The target is sulfurtransferase complex subunit TusB from Methanomassiliicoccales: MRSKLFIMLKSPHEFTGYDLVRSMGEGAPSAALLFEDAVLFAANAKKGKEIGSVVKDVYVIKDDWEARGLPLAMPGFKIVDYSEAVDLIMERFEQTITV

The starting design is a 68-residue minibinder: MDLLEAVEYKKGKASSYEDDDNTRYIAKTKKGYFLILVLDKNGRLLMVDTVSEDELDSEEVDDYYRVN

Here is the predicted structure of the unmutated complex.
């Protein structure tokens, strides 16, 4: 199984892909990278725990996070800039999938 | 828009392809796959996927290699 990076763009309210992420990530290292309104997962401990339970690591795009001005409720989530995000997408993970 | 700039800074010029209101960019990854970025007409990110070369339209792949 190839390592997978799941790109999340939808807010916690809109996101319905938990089963897909769980099944596609099974048996391989997986992470989520949160862009846009998906960064709100990091501001809600309940929702953050839900997505954190189906991937090993969660990364949050710094610019999208800072634009919303919210407190970090998930201290284990990792804030990354776009340079680091490109490394994740193009070098560190074998497959990237928008969910 | 910063994601595309970071891709081009680190990996060189991405090929672009307009379809309707969206702009599609592809760039080859270090692992031998292609990154697909799709932006809407307002620059909002719609997709960030990687695919193998044979999953892309052959004309799009030919265009990529022609400029890279």
């Amino acid at each position: 199984m190839r390592s997978k990076l799941f790109i999340m763009l939808k807010s916690p309210h809109e996101f319905t892909g938990y089963d897909l992420v769980r099944s596609m990530g099974e048996g391989a290292p997986s992470a989520a990278l949160l862009f846009e309104d998906a960064v709100l997962f990091a501001a809600n401990a309940k929702k953050g725990k839900e997505i954190g339970s189906v991937v090993k690591d969660v990364y949050v795009i710094k610019d999208d996070w800072e634009a919303r001005g919210l407190p970090l409720a998930m201290p284990g989530f990792k804030i990354v800039d776009y340079s680091e995000a490109v490394d994740l997408i193009m070098e560190r993970f074998e497959q990237t999938i928008t969910v | 828009m910063d994601l595309l700039e970071a891709v081009e800074y680190k990996k060189g010029k991405a090929s672009s392809y307009e379809d309707d209101d969206n702009t599609r960019y592809i760039a080859k990854t270090k692992k031998g796959y292609f990154l697909i970025l799709v932006l809407d007409k307002n620059g909002r990110l719609l997709m960030v996927d990687t695919v193998s070369e044979d999953e892309l339209d052959s004309e799009e792949v030919d265009d990529y290699y022609r400029v890279n």

The site combines a target helix bearing Tyr82, Val86, Ile89 and Met90 with a neighboring strand that runs through Thr96 and Thr98. The target's Asp87 and Glu91 add negative charge, and its Ile7, Leu9 and Phe35 offer more nonpolar surface. The binder lays its first helix against the target helix and hydrogen bonds its fourth strand to the target strand.

Every structure and binding effect described here comes from computation, not experiment. Swaps always refer to binder residues, and each mutant is built on and compared with the template, the best design so far.

With Lys31Asn + Val48Thr, predicted binding is weaker. Lys31 lay against the target's Glu94, while Val48 packed on its Ile7 and Ile89. A threonine hydroxyl may suit that greasy spot poorly, but the mutant has no reliable pose to check. The starting design remains the template.

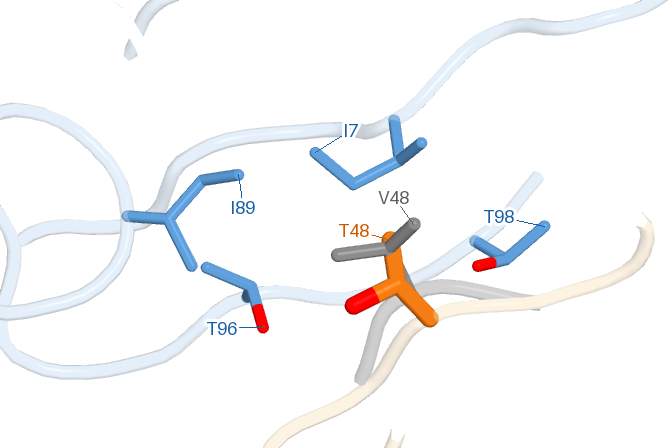
Val48Thr near target Ile7, Ile89, Thr96 and Thr98, with the old side chain gray, the new one orange and target residues blue. Dashes in these pictures mark polar contacts in a single prediction; the description keeps to bonds found in a majority of the models.

Ala6Ile + Tyr33Glu + Leu46Glu + Val48Thr is predicted to diminish binding sharply. In the template, Ala6 rests on target Tyr82, Tyr33 hydrogen bonds to target Arg2, and Leu46 grazes target Leu9 and Thr98. Crowding at position 6 or new charge near nonpolar surface could be responsible, though without a trustworthy pose these are guesses.

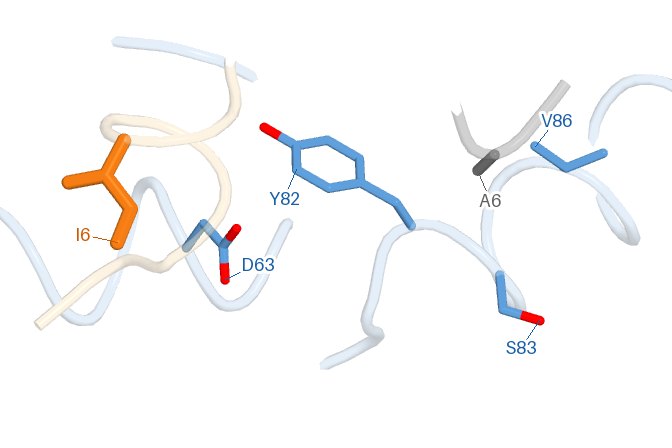
Ala6Ile laid onto the earlier pose, with target Asp63, Tyr82, Ser83 and Val86.

Asp2Thr + Leu3Met + Val7Ile + Leu45Met leaves predicted binding about the same. Met3 reaches the target's Val86, and Ile7 sits on its Met90 as valine did. Met45 gives up target Leu9 but gains a backbone hydrogen bond to target Glu36. Some hydrogen bonds elsewhere disappear, so gains and losses may cancel. The template stays.

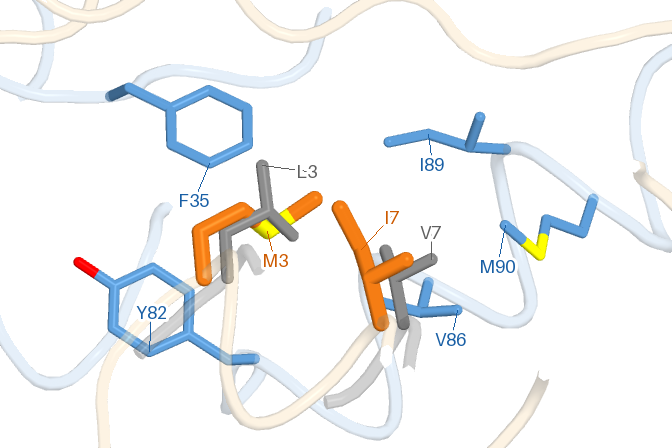
Leu3Met and Val7Ile beside target Phe35, Tyr82, Val86, Ile89 and Met90.

Leu3Phe makes the modelled interaction stronger. Leucine packed on the target's Phe35 and Tyr82, and phenylalanine keeps both while extending to Val86 and Ile89. The larger ring appears to fill this hydrophobic pocket more fully, outweighing the loss of hydrogen bonds from the binder's Lys30 and Tyr33. This becomes the template.

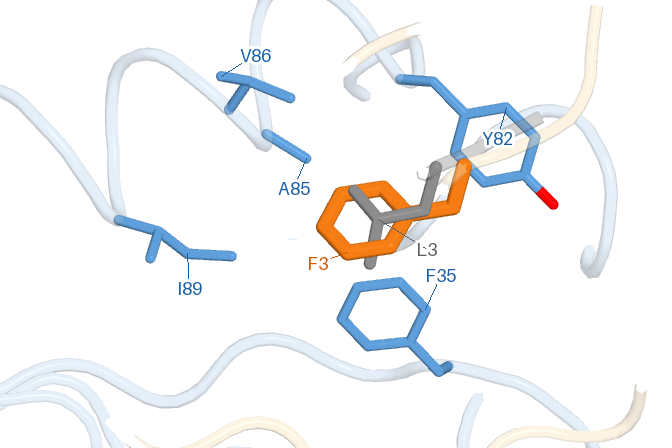
Leu3Phe among target Phe35, Tyr82, Ala85, Val86 and Ile89.

For Phe3His + Asp49Glu, the predicted effect is strongly negative. Histidine brings a polar ring to the position that filled the pocket, and glutamate lengthens a side chain that hydrogen bonded to target Thr98. Burying polar nitrogens seems the likelier problem, but the swaps come together and the pose is uncertain.

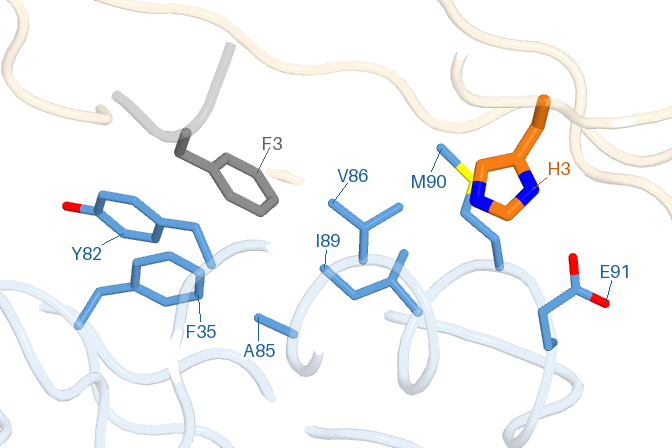
Phe3His laid onto the earlier pose, near target Phe35, Tyr82, Val86 and Ile89.

Lys31Glu makes little difference to predicted binding. In this template Lys31 has no lasting contact with the target, and glutamate finds none either, which may be why reversing the charge is tolerated.

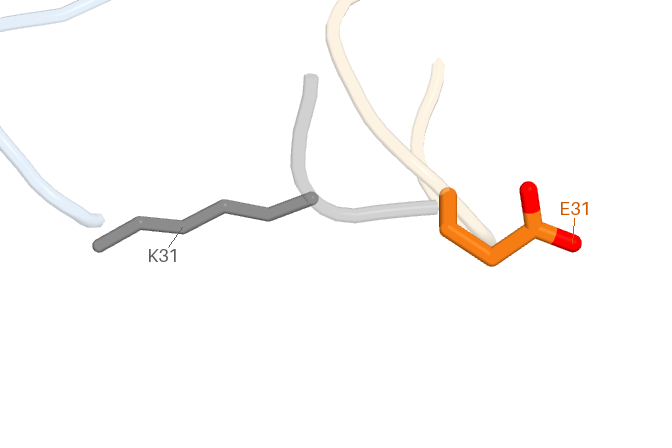
Lys31Glu, with the old binder laid onto the new pose and no target residue close enough to draw.

Predicted binding also holds level with Lys11Glu + Asp49Ala. Glu11 still packs on target Met90 but loses lysine's salt bridge to target Glu91. Ala49 drops the hydrogen bonds to target Thr98, while the binder's Val48 gains a backbone pairing with that residue, perhaps compensating. Neither swap is kept.

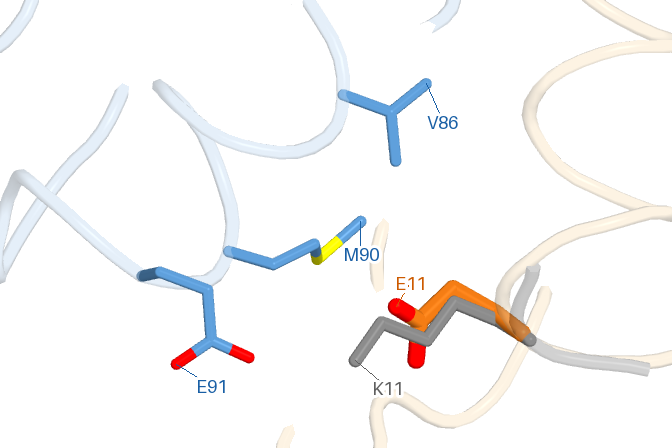
Lys11Glu beside target Val86, Met90 and Glu91.

With Lys11Ala + Ile36Val, the modelled interaction gets much stronger, and both swaps enter the template. Ala11 stays on target Met90. The binder's Lys10 leaves target Ser83, packs on Met90 and takes over the salt bridge to Glu91. A small, neutral neighbor may allow this rearrangement in a way glutamate did not. Position 36 has no steady target contact before or after, though an indirect contribution is possible.

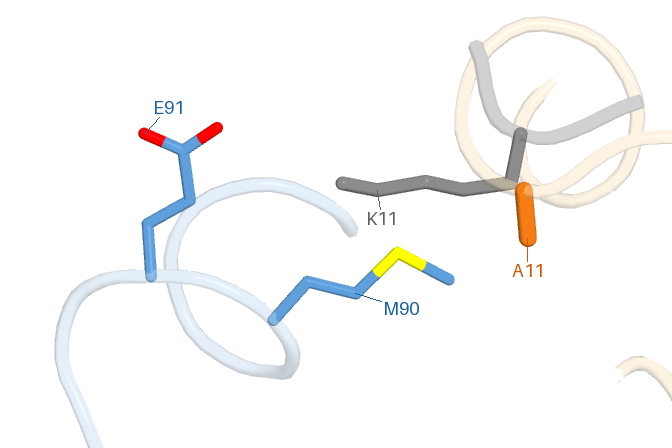
Lys11Ala next to target Met90 and Glu91.

Lys31Arg + Asp63Asn is predicted to boost binding. In the current template, Lys31 hydrogen bonds to the backbone of target Met90. Arginine, with more donor groups, reaches the backbone of both Met90 and Glu91 at the end of the target helix. That is a plausible source of the gain, although the binder's position 63, which stays off the interface, changes too. Both swaps are carried forward.

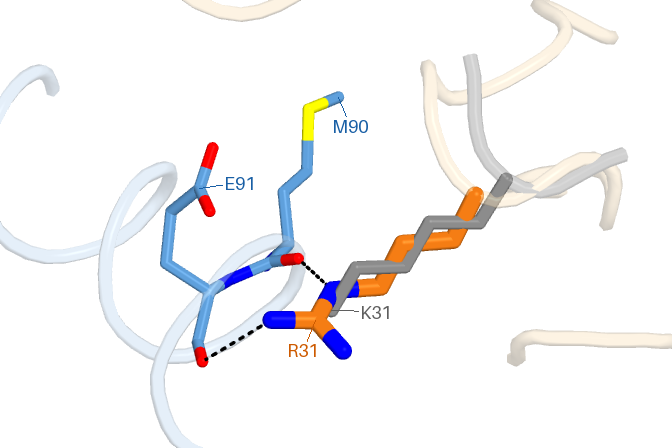
Lys31Arg with target Met90 and Glu91.

Met47Ala has essentially no predicted effect. Methionine only brushed the target's Leu9 and Thr98, and alanine packs on Thr98, so the long side chain seems dispensable. The binder's Tyr33 loses a hydrogen bond to the backbone of target Met90. The template is unchanged.

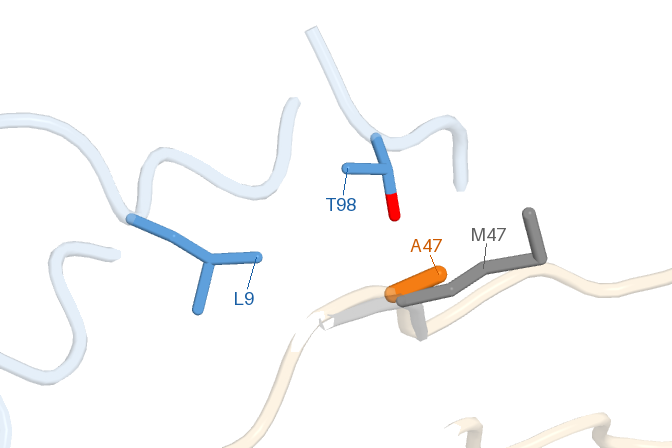
Met47Ala near target Leu9 and Thr98.

Predicted binding is stronger with Lys30Pro + Tyr33Asn + Leu46Val + Met47Ala, which becomes the template. Pro30 packs on target Met90, where lysine had no steady contact, and may also stiffen the loop. Asn33 gives up tyrosine's hydrogen bonds to the backbone of target Ile89 and Met90, while the binder's Arg31 settles against target Glu94. Positions 46 and 47 remain at the fringe. The loop changes are a tempting explanation, but neither is tested alone.

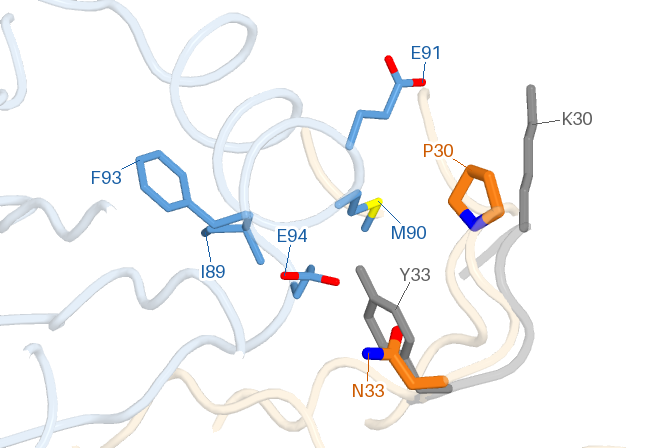
Tyr33Asn and Lys30Pro near target Ile89, Met90, Glu91, Phe93 and Glu94.

Asp2Thr + Asp49Ala hardly moves predicted binding and is not kept. Position 2 skims target Tyr82 either way. Once again, Ala49 loses the hydrogen bonds to target Thr98 while the binder's Val48 pairs with its backbone, suggesting that the strands can hold together without the aspartate.

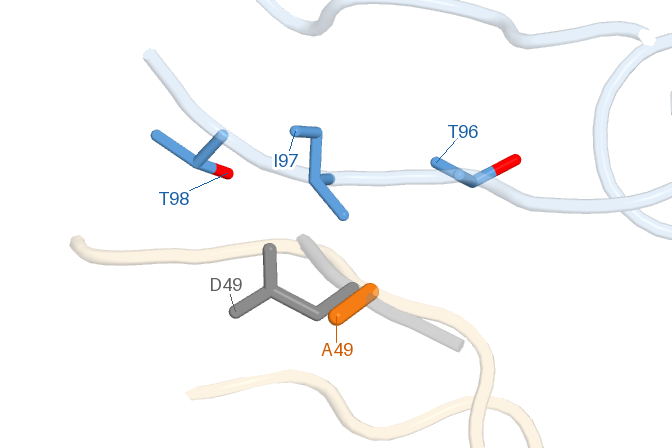
Asp49Ala alongside target Thr96, Ile97 and Thr98.

The modelled interaction gets far weaker with Phe3Tyr + Val7Phe + Leu35Arg + Leu45Phe. Tyr3 keeps target Tyr82 and meets Ile61, but loses Phe35, Val86 and Ile89. The binder's Phe7 spreads over target Val86, Ile89 and Met90, and Arg35 adds hydrogen bonds to the target backbone, yet the binder's Lys10, Ala11 and Thr29 all come off Met90. Phe45 loses target Leu9 and Glu36. Together, the bulkier side chains seem to disrupt a close fit.

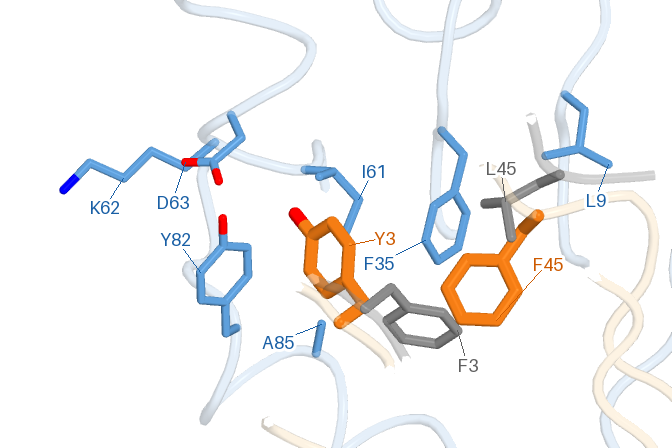
Phe3Tyr and Leu45Phe near target Leu9, Phe35, Ile61 and Tyr82.

Arg31Asn + Leu35Met + Leu45Phe + Ala47Val also has a large negative predicted effect. Asn31 loses arginine's hydrogen bonds to the backbone of target Glu91 and Phe93, and Phe45 retains only a glancing contact with target Phe35. Met35 still packs on target Ile89, and Val47 meets target Ile7. The pose shifts, pulling the binder's Phe3 off Ile89 and bringing its Asp40 near the like-charged target Glu36. No single swap can be blamed.

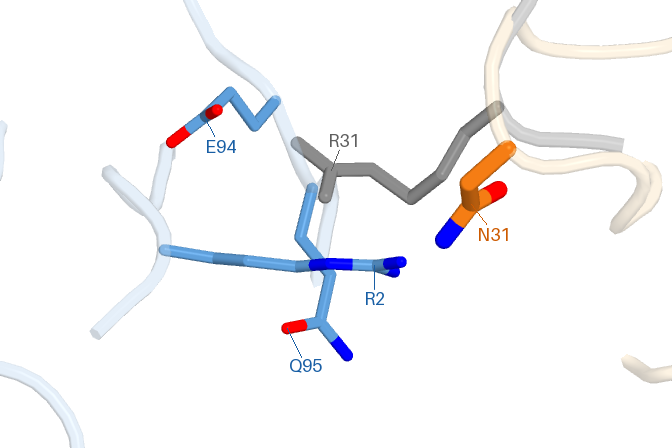
Arg31Asn near target Arg2, Glu94 and Gln95, with the old binder laid onto the new pose.

Phe3Leu + Ala47Met + Asp49Val + Asp57Thr is predicted to diminish binding. Leu3 lets go of the target's Val86 and Ile89, undoing the earlier gain in packing, which probably contributes. Met47 packs on target Thr98, Val49 loses aspartate's hydrogen bonds to it, and position 57 stays clear of the target.

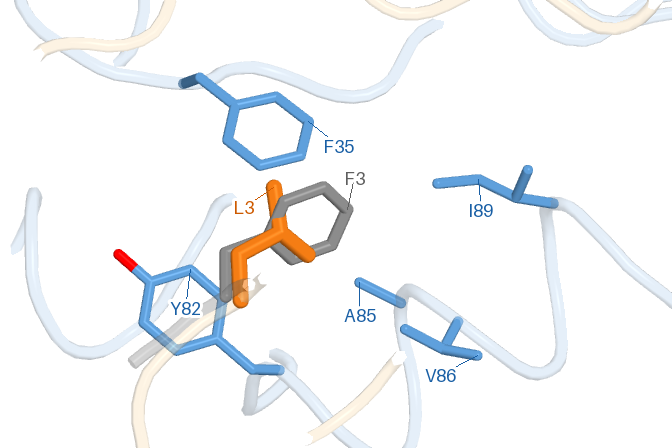
Phe3Leu among target Phe35, Tyr82, Ala85, Val86 and Ile89.

With Asn42Asp, the predicted effect is neutral. Neither side chain makes steady contact with the target, so the added charge apparently goes unfelt.

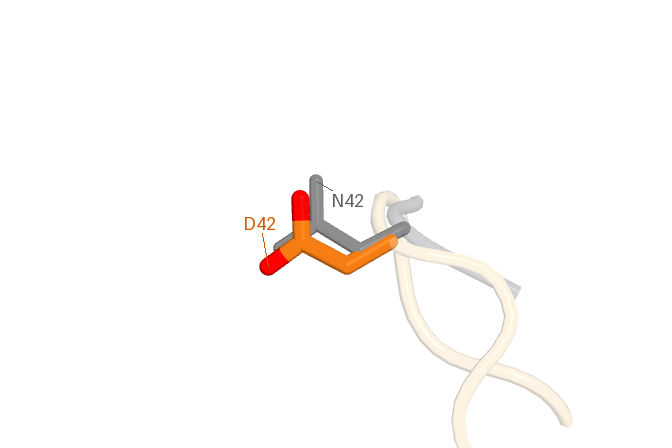
Asn42Asp, with no target residue near enough to draw.

Asp2Thr on its own leaves the modelled interaction much as it was. Both residues merely graze target Tyr82, and the template stays.

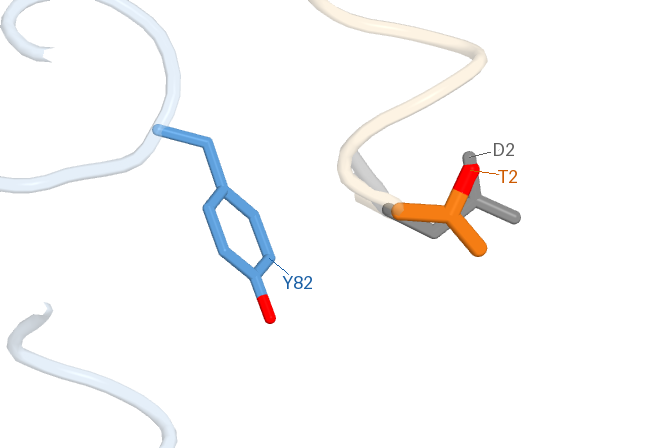
Asp2Thr beside target Tyr82.

The best design carries Leu3Phe + Lys11Ala + Lys30Pro + Lys31Arg + Tyr33Asn + Ile36Val + Leu46Val + Met47Ala + Asp63Asn. Its predicted binding is far stronger than that of the starting design, and its interface is modelled with confidence: MDFLEAVEYKAGKASSYEDDDNTRYIAKTPRGNFLVLVLDKNGRLVAVDTVSEDELDSEEVDNYYRVN

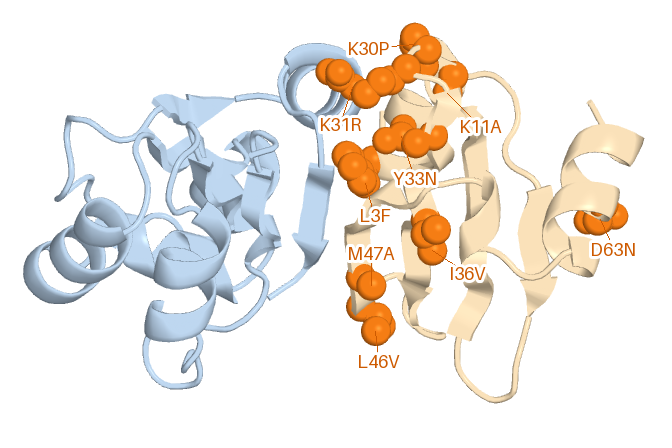
The whole final complex, with the target pale blue, the binder pale orange and side chains that differ from the start as orange spheres.

For this target, the predictions favor phenylalanine at binder position 3, filling the pocket formed by the target's Phe35, Tyr82, Val86 and Ile89. This is the only gain traced to a single swap. They also favor compact side chains around target Met90, supplied by the binder's Val7, Ala11, Thr29 and Pro30. Positive charge fits at binder position 10, where lysine bridges target Asp87 and Glu91, and at 31, where arginine bonds to the backbone at the helix end.

Along the fourth strand and the loop before it, the favored binder keeps Leu45 on target Leu9 and Phe35, a nonpolar Val48 on target Ile7, and backbone hydrogen bonds from Val48 and Thr50 to target Thr98 and Thr96. Binder positions 2, 42 and 47 tolerate the single swaps tried, and 49 seems to accept alanine. The predictions argue against polar groups at binder positions 3 and 48, phenylalanine at 45, asparagine at 31 and heavy bulk around target Met90, although each of these appears only in combination with other swaps.